Mutating a minibinder against a Methylobacterium NlpC/P60 protein

The target was an NlpC/P60 domain-containing protein from Methylobacterium.

Target sequence: MHWSADYIGLPWQVGGLTRDGIACWGLARLVYAECLGIPVPDYAAAVPSLEERAEIAGIFAEATSSSGPWHEVGAADAAEFDILVFRRAGLAHHVGIAIGAGRMLHIDTGQDSCLVDYTAGRWASRLVGVYAHKARILDAVMAA

Starting binder sequence: SFSVETMESVAIDYYELAMAGEVDKETLEKIKKAFEYLIRVAGERGDKDKYDFFSRKLRDLEAL

A model of the two together, with the target as the first chain:
């Protein structure tokens, strides 16, 4: 049974971090902790109560910097567990967890978590970037 | 799987963290093995500049 099966049907909750109520980034954090043993910061908690472009951009820049945990990969290179970042109306970003073959595990506002094809439909034109966790890349080099 | 170029970039990022004293001993050993792999790939590809570059970095890591 594929690992994503354990994460389908989870109820949505704004800022949620648990199986009893979860949001898109919380879902990614839960998967990383449970499947990979990799702690991921609660980036959603760093967003101010009002929109602030510079602060949001700063968090993103730090996370994807040379000292941060995420390495950007090409969209065609998206592999299982890579984080897919999508533009949503305005400044809010949406994230999903790649499971291979152009599909992702994600949770959208007001809906239970599910698997979707992100290469077609509403998400296809909104992909901002694909990010691999550097610890996984280092471990992959070790196995080579 | 990850491209060699991705592995090179991430290994260099980890090298900088190691030189700054920001990795634990277990991670340092992984980084050294990553550079051993990159040196082997450079040798297989006949890329002398990369071979020398990664070899110097491995020597730096071994001196820690």
């Amino acid at each position: 049974m594929h690992w994503s099966a354990d994460y389908i049907g989870l109820p949505w909750q704004v800022g949620g971090l648990t199986r009893d109520g979860i949001a898109c980034w919380g879902l990614a954090r839960l998967v990383y902790a449970e499947c990979l043993g990799i702690p991921v910061p609660d980036y959603a908690a760093a967003v101010p109560s009002l929109e602030e472009r510079a602060e949001i951009a700063g968090i993103f820049a730090e996370a994807t910097s040379s000292s941060g945990p995420w390495h950007e990969v090409g969209a065609a290179d998206a592999a299982e567990f890579d984080i897919l970042v999508f533009r949503r109306a305005g400044l809010a970003h949406h994230v999903g967890i790649a499971i291979g073959a152009g599909r992702m595990l994600h949770i959208d506002t007001g809906q239970d978590s599910c698997l979707v094809d992100y290469t077609a439909g509403r998400w296809a034109s909104r992909l901002v970037g694909v990010y691999a966790h550097k610890a996984r890349i280092l471990d992959a080099v070790m196995a080579a | 799987s990850f491209s060699v170029e991705t592995m090179e970039s991430v290994a260099i990022d980890y090298y900088e963290l190691a030189m700054a004293g920001e990795v634990d001993k277990e991670t340092l050993e992984k980084i050294k093995k990553a550079f051993e792999y990159l040196i082997r790939v450079a040798g297989e590809r006949g890329d002398k500049d990369k071979y020398d570059f990664f070899s110097r970095k491995l020597r730096d890591l071994e001196a820690l």

All structures and binding outcomes here are a model's in silico predictions, and none was measured.

The first variant changed the binder's aspartate 13 to glutamine and alanine 34 to glutamate. Asp13 had rested against the target's Ser66 and formed a salt bridge with its Lys134, while Ala34 had touched its Val141. The pair severely underperformed the baseline, the starting design, in silico, and no reliable binding pose emerged. Losing a charge pair or placing an acid against valine could each be responsible.

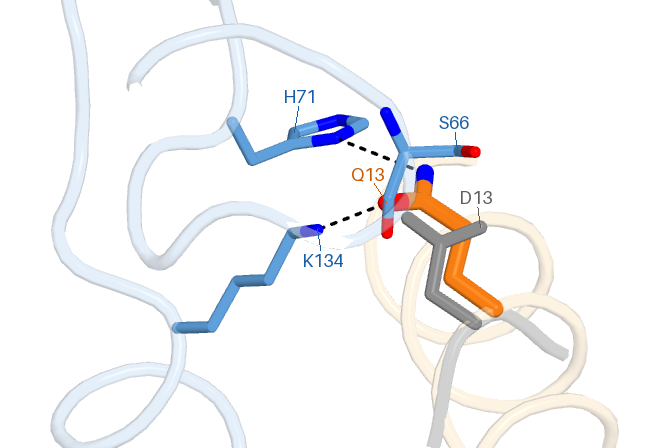
Aspartate 13 to glutamine, with the old side chain in gray, the new one in orange and the target's Ser66, His71 and Lys134 in blue. Dashes in these pictures mark polar contacts in a single prediction; the text counts only contacts that most of the models share.

The next variant combined tyrosine 14 to phenylalanine with lysine 30 to serine. Tyr14 had lain against the target's Lys134 and Leu138 and hydrogen-bonded to its Ala135 backbone. Lys30 had contacted the target's Leu138 and Met142 and made a salt bridge with its Asp139. The predicted effect was negative, and the pose was uncertain. Both mutations removed a polar bonding group, so either might have mattered.

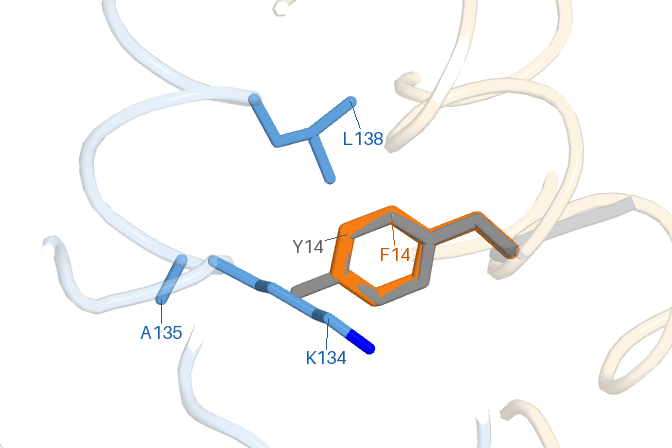
Tyrosine 14 to phenylalanine, with the target's Lys134, Ala135 and Leu138.

Alanine 34 to glycine removed the methyl group that met the target's Val141. This was predicted to destabilize the complex, and the model could not place the binder with confidence. Glycine offers no side chain for packing and tends to loosen helices, both plausible costs here in the binder's second helix.

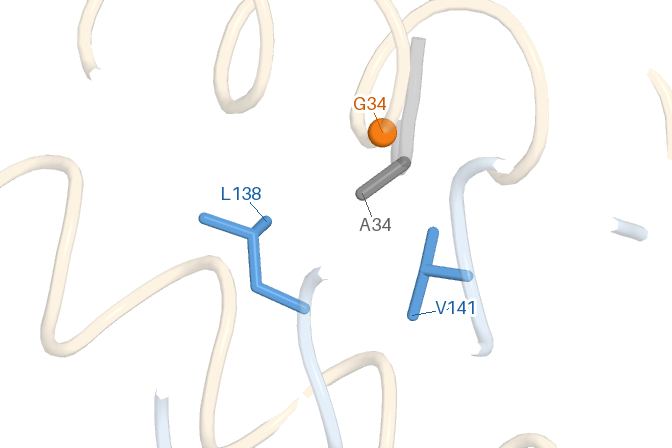
Alanine 34 to glycine, with the target's Leu138 and Val141.

Lysine 30 to valine replaced the side chain that reached the target's Leu138, Met142 and Asp139. The predicted effect was strongly negative, with no dependable pose. Valine is short and uncharged, so it probably could not replace the lysine's reach or its pairing with the acid.

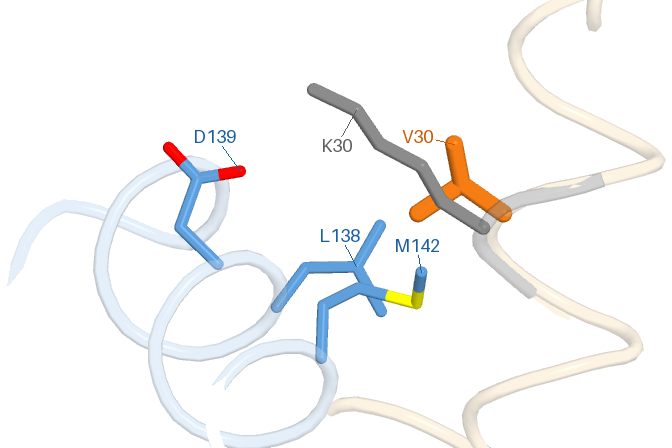
Lysine 30 to valine, with the target's Leu138, Asp139 and Met142.

Another variant paired tyrosine 14 to leucine with lysine 30 to serine, altering the residues that bonded to the target's Ala135 and Asp139 and shared its Leu138. It underperformed by a wide margin in silico, and its placement was unresolved. The earlier phenylalanine version, with the same serine, had lost less, suggesting that an aromatic ring at position 14 has value even without the hydroxyl.

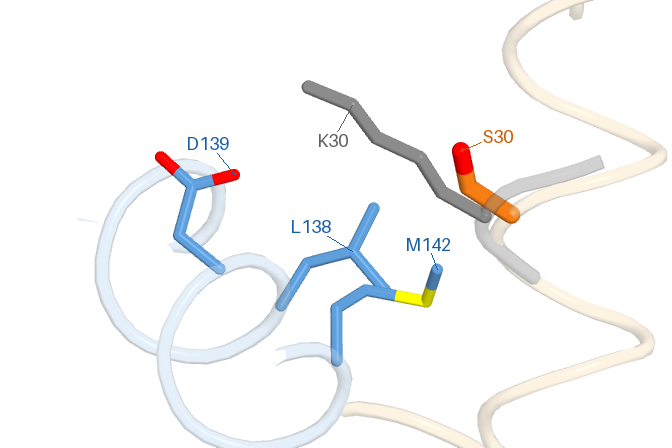
Lysine 30 to serine, with the target's Leu138, Asp139 and Met142.

Lysine 30 to leucine put a larger hydrophobic group where the lysine had met the target's Leu138, Met142 and Asp139. The variant was predicted to destabilize the complex greatly and gave no trustworthy pose. Leucine might seem suited to the two nonpolar neighbors, but it cannot pair with aspartate, which again pointed to the charge.

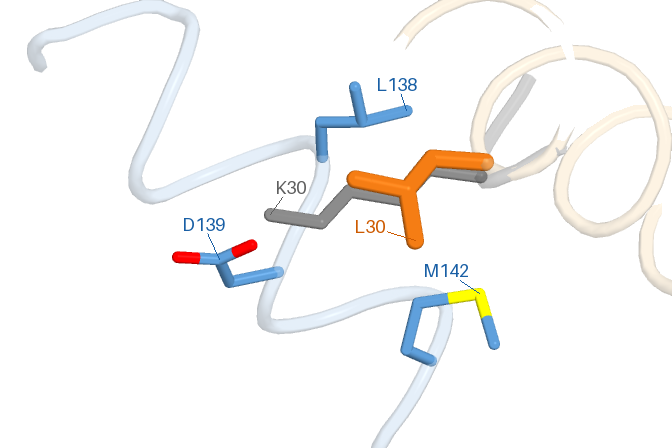
Lysine 30 to leucine, with the target's Leu138, Asp139 and Met142.

Tyrosine 14 to leucine was then tried alone, at the site contacting the target's Lys134, Ala135 and Leu138. It underperformed in silico, without a settled pose. Leucine lacks both the flat ring and the hydroxyl, which likely explains the loss. The drop was smaller than when serine 30 came with it, so that mutation apparently carried its own cost.

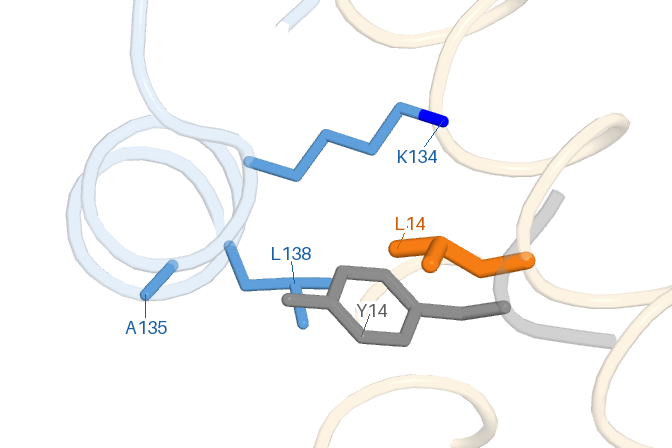
Tyrosine 14 to leucine, with the target's Lys134, Ala135 and Leu138.

Valine 10 to proline changed a first-helix residue nestled among the target's His71, Lys134 and Ile137. A large destabilization of the complex was predicted, and the binder's position was unclear. Proline cannot donate a backbone hydrogen bond, so it may have distorted the helix as well as changing the local fit.

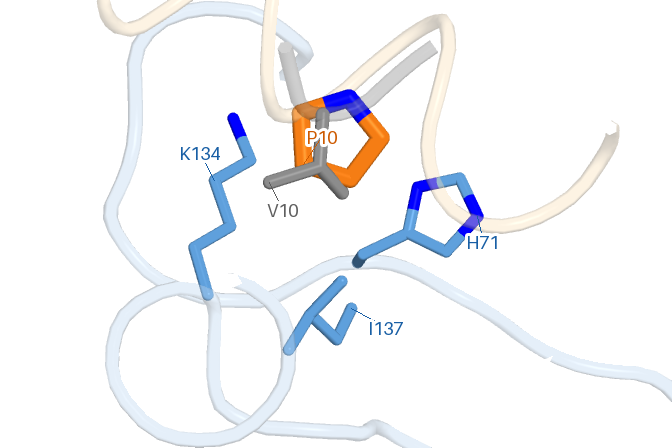
Valine 10 to proline, with the target's His71, Lys134 and Ile137.

Valine 10 to isoleucine came together with aspartate 13 to asparagine. Both original residues had engaged the target's Lys134, with Val10 also touching its His71 and Ile137, and Asp13 its Ser66. The predicted effect was sharply negative, and no convincing pose was found. The extra carbon may have crowded the site, or the neutral amide may have cost the salt bridge; the two effects could not be separated.

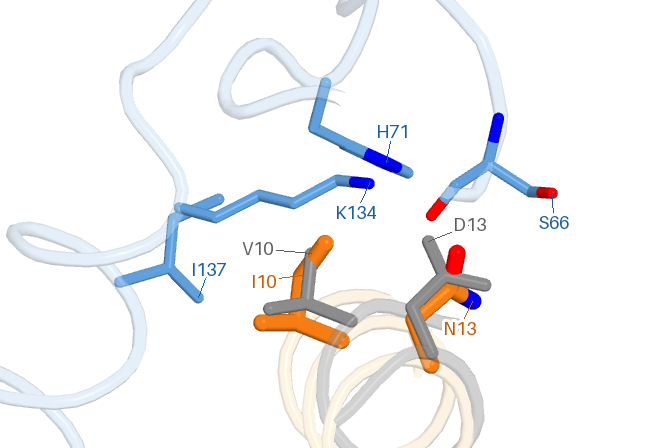
Valine 10 to isoleucine and aspartate 13 to asparagine, with the target's Ser66, His71, Lys134 and Ile137.

Phenylalanine 2 to methionine was combined with tyrosine 37 to phenylalanine. Phe2, in the binder's N-terminal loop, had sat against the target's Ala132, Ile137 and Ala140, and Tyr37 against its Val141 and Ala144. This variant underperformed the baseline in silico and left the pose in doubt. Either the ring lost at position 2 or the hydroxyl lost at 37 could have been the cause.

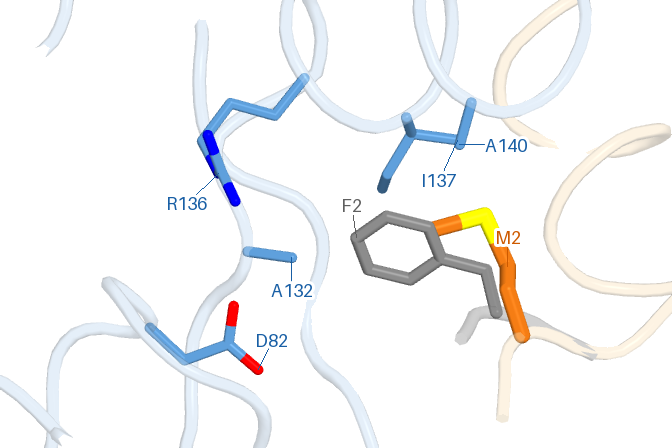
Phenylalanine 2 to methionine, with the target's Asp82, Ala132, Arg136, Ile137 and Ala140.

Lysine 33 to phenylalanine changed a second-helix residue that leaned on the target's Met142. It outperformed the starting design in silico and became the baseline. Phe33 kept the same partner. Unlike Lys30, this lysine had no salt bridge to the target to lose, and an aromatic face probably suited methionine's nonpolar, sulfur-containing side chain better.

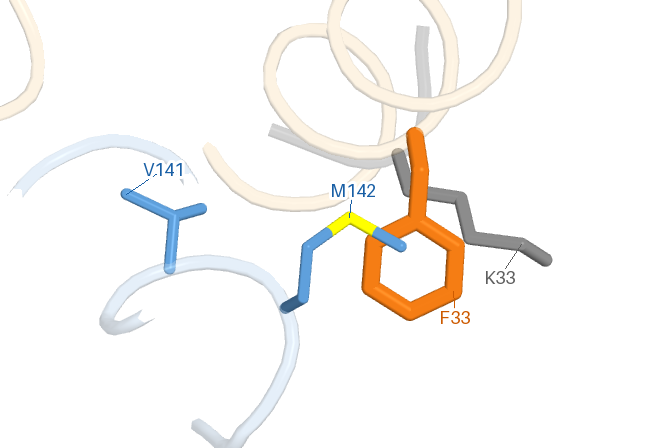
Lysine 33 to phenylalanine, with the target's Val141 and Met142.

On that background, valine 10 to serine altered the contact with the target's His71, Lys134 and Ile137. The mutation was predicted to be heavily destabilizing to the complex, and the model settled on no clear pose. A small polar group presumably failed to fill the nonpolar space that valine had occupied.

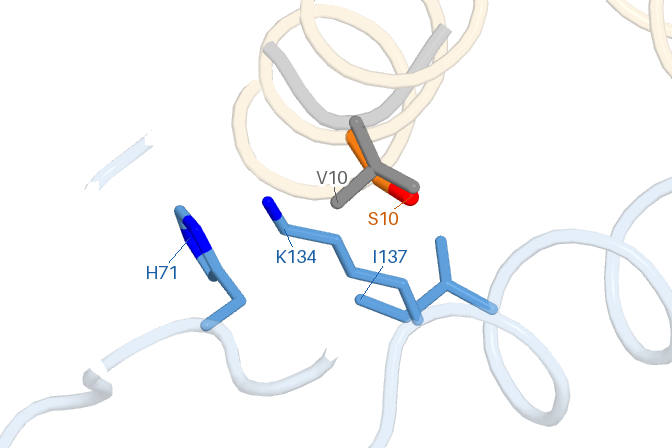
Valine 10 to serine, with the target's His71, Lys134 and Ile137.

Lysine 30 to asparagine placed a neutral amide at the site touching the target's Leu138, Met142 and Asp139. In silico, it underperformed badly. Asn30 still touched Leu138 and Met142 on the target, but the salt bridge was gone. This was the clearest suggestion that packing alone was insufficient here, in keeping with the serine, valine and leucine results.

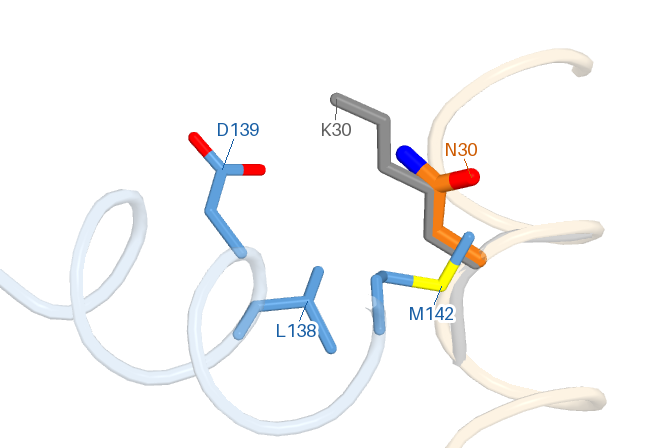
Lysine 30 to asparagine, with the target's Leu138, Asp139 and Met142.

Phenylalanine 2 to tyrosine was paired with isoleucine 31 to threonine. Phe2 had contacted the target's Ala132, Ile137 and Ala140, whereas Ile31 only grazed its Leu138. The predicted effect was positive, and both mutations joined Phe33 in the baseline. Tyr2 kept the old contacts, reached the target's Val73 and hydrogen-bonded to its Asp82, while Thr31 stayed peripheral. A hydroxyl meeting an acid beside a nonpolar patch is a plausible explanation, though neither mutation was tested alone.

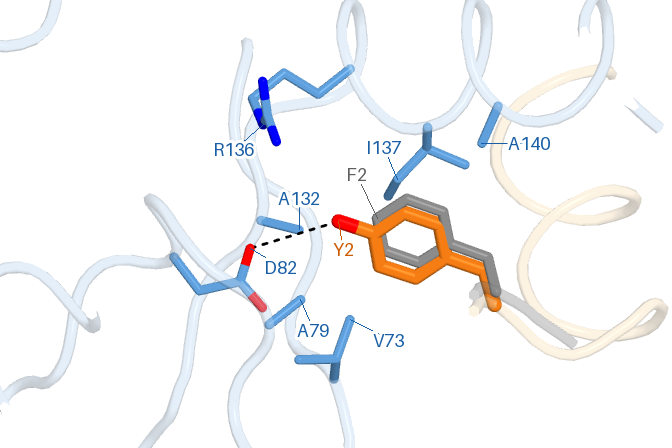
Phenylalanine 2 to tyrosine, with the target's Val73, Ala79, Asp82, Ala132, Arg136, Ile137 and Ala140.

Tyrosine 37 to leucine swapped out the ring lying across the target's Val141 and Ala144. Relative to the baseline, the predicted effect was negative. Leu37 retained the target's Val141 but lost its Ala144, probably because it was too short to span both.

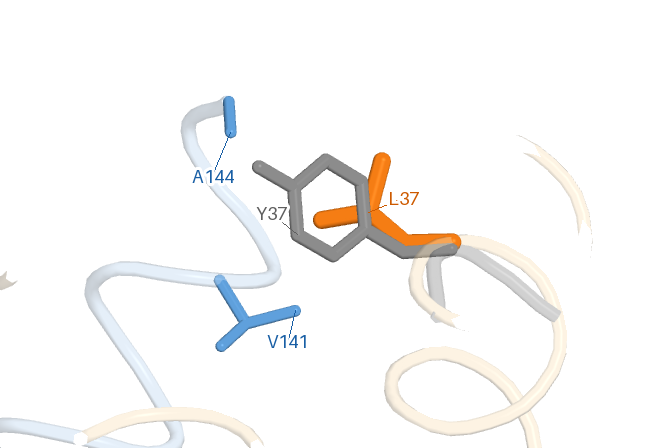
Tyrosine 37 to leucine, with the target's Val141 and Ala144.

Valine 10 to tyrosine was tried with lysine 30 to leucine. Val10 had fitted among the target's His71, Lys134 and Ile137, and Lys30 had engaged its Leu138, Met142 and Asp139. The combination was predicted to destabilize the complex severely and produced no credible pose. Tyrosine may have been too bulky, but leucine 30 had already been very costly alone on the starting design.

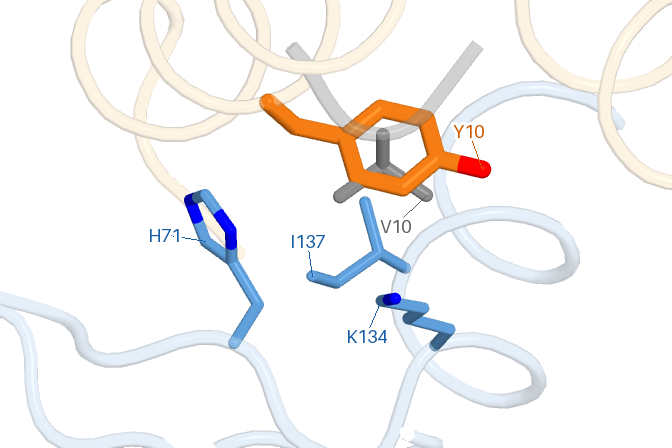
Valine 10 to tyrosine, with the target's His71, Lys134 and Ile137.

Threonine 6 to aspartate came with serine 9 to alanine. Thr6 had touched the target's Ile137, and Ser9 only brushed its His71. The variant outperformed the baseline in silico, and both mutations were kept. Asp6 left the target's Ile137 to rest against and hydrogen-bond with its His71, while Ala9 remained marginal. The binder's Tyr2 also gained contact with the target's Ala79. The carboxylate may have suited the histidine, and alanine may have steadied the helix, but their contributions were not isolated.

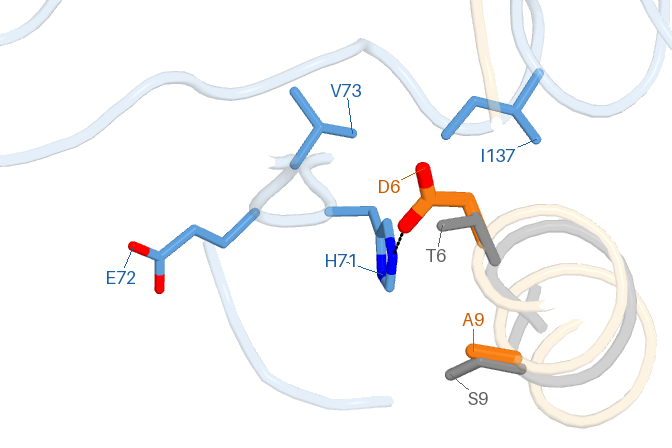
Threonine 6 to aspartate and serine 9 to alanine, with the target's His71, Glu72, Val73 and Ile137.

The best design overall therefore carried Tyr2, Asp6, Ala9, Thr31 and Phe33. It far outperformed the start in silico, with a confidently predicted interface.

Final binder sequence: SYSVEDMEAVAIDYYELAMAGEVDKETLEKTKFAFEYLIRVAGERGDKDKYDFFSRKLRDLEAL

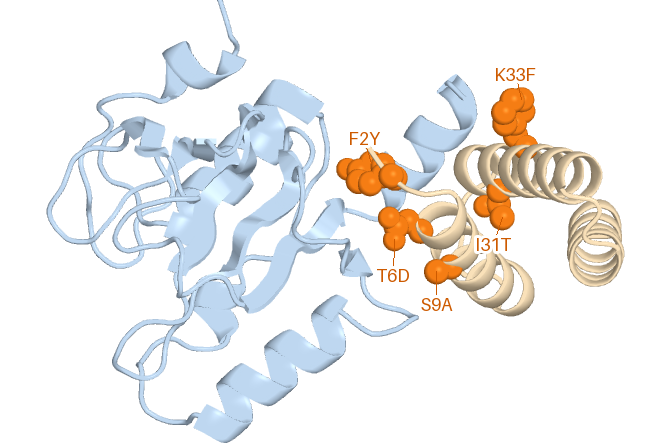
The final complex, with the target in pale blue, the binder in pale orange and side chains that differ from the start as orange spheres.

For this target, the predictions favored a binder that covered the nonpolar face of the helix bearing Ile137, Leu138, Val141 and Met142. On the binder, that meant a compact valine at 10, alanine at 34 and aromatic rings at 14, 33 and 37. The unmutated binder residues Met7 and Leu17 added contacts with the target's Val141 and Ser67, respectively.

Around that face, the predictions favored matched polar partners: the binder's Lys30 with the target's Asp139, and its Tyr14 with the target's Ala135 backbone. Support for binder Asp13 with target Lys134, Tyr2 with target Asp82, and Asp6 with target His71 came only from paired mutations. The changes to avoid, by these predictions, were neutralizing position 30, replacing the rings at 14 or 37 with leucine, putting proline or serine at 10, and putting glycine at 34.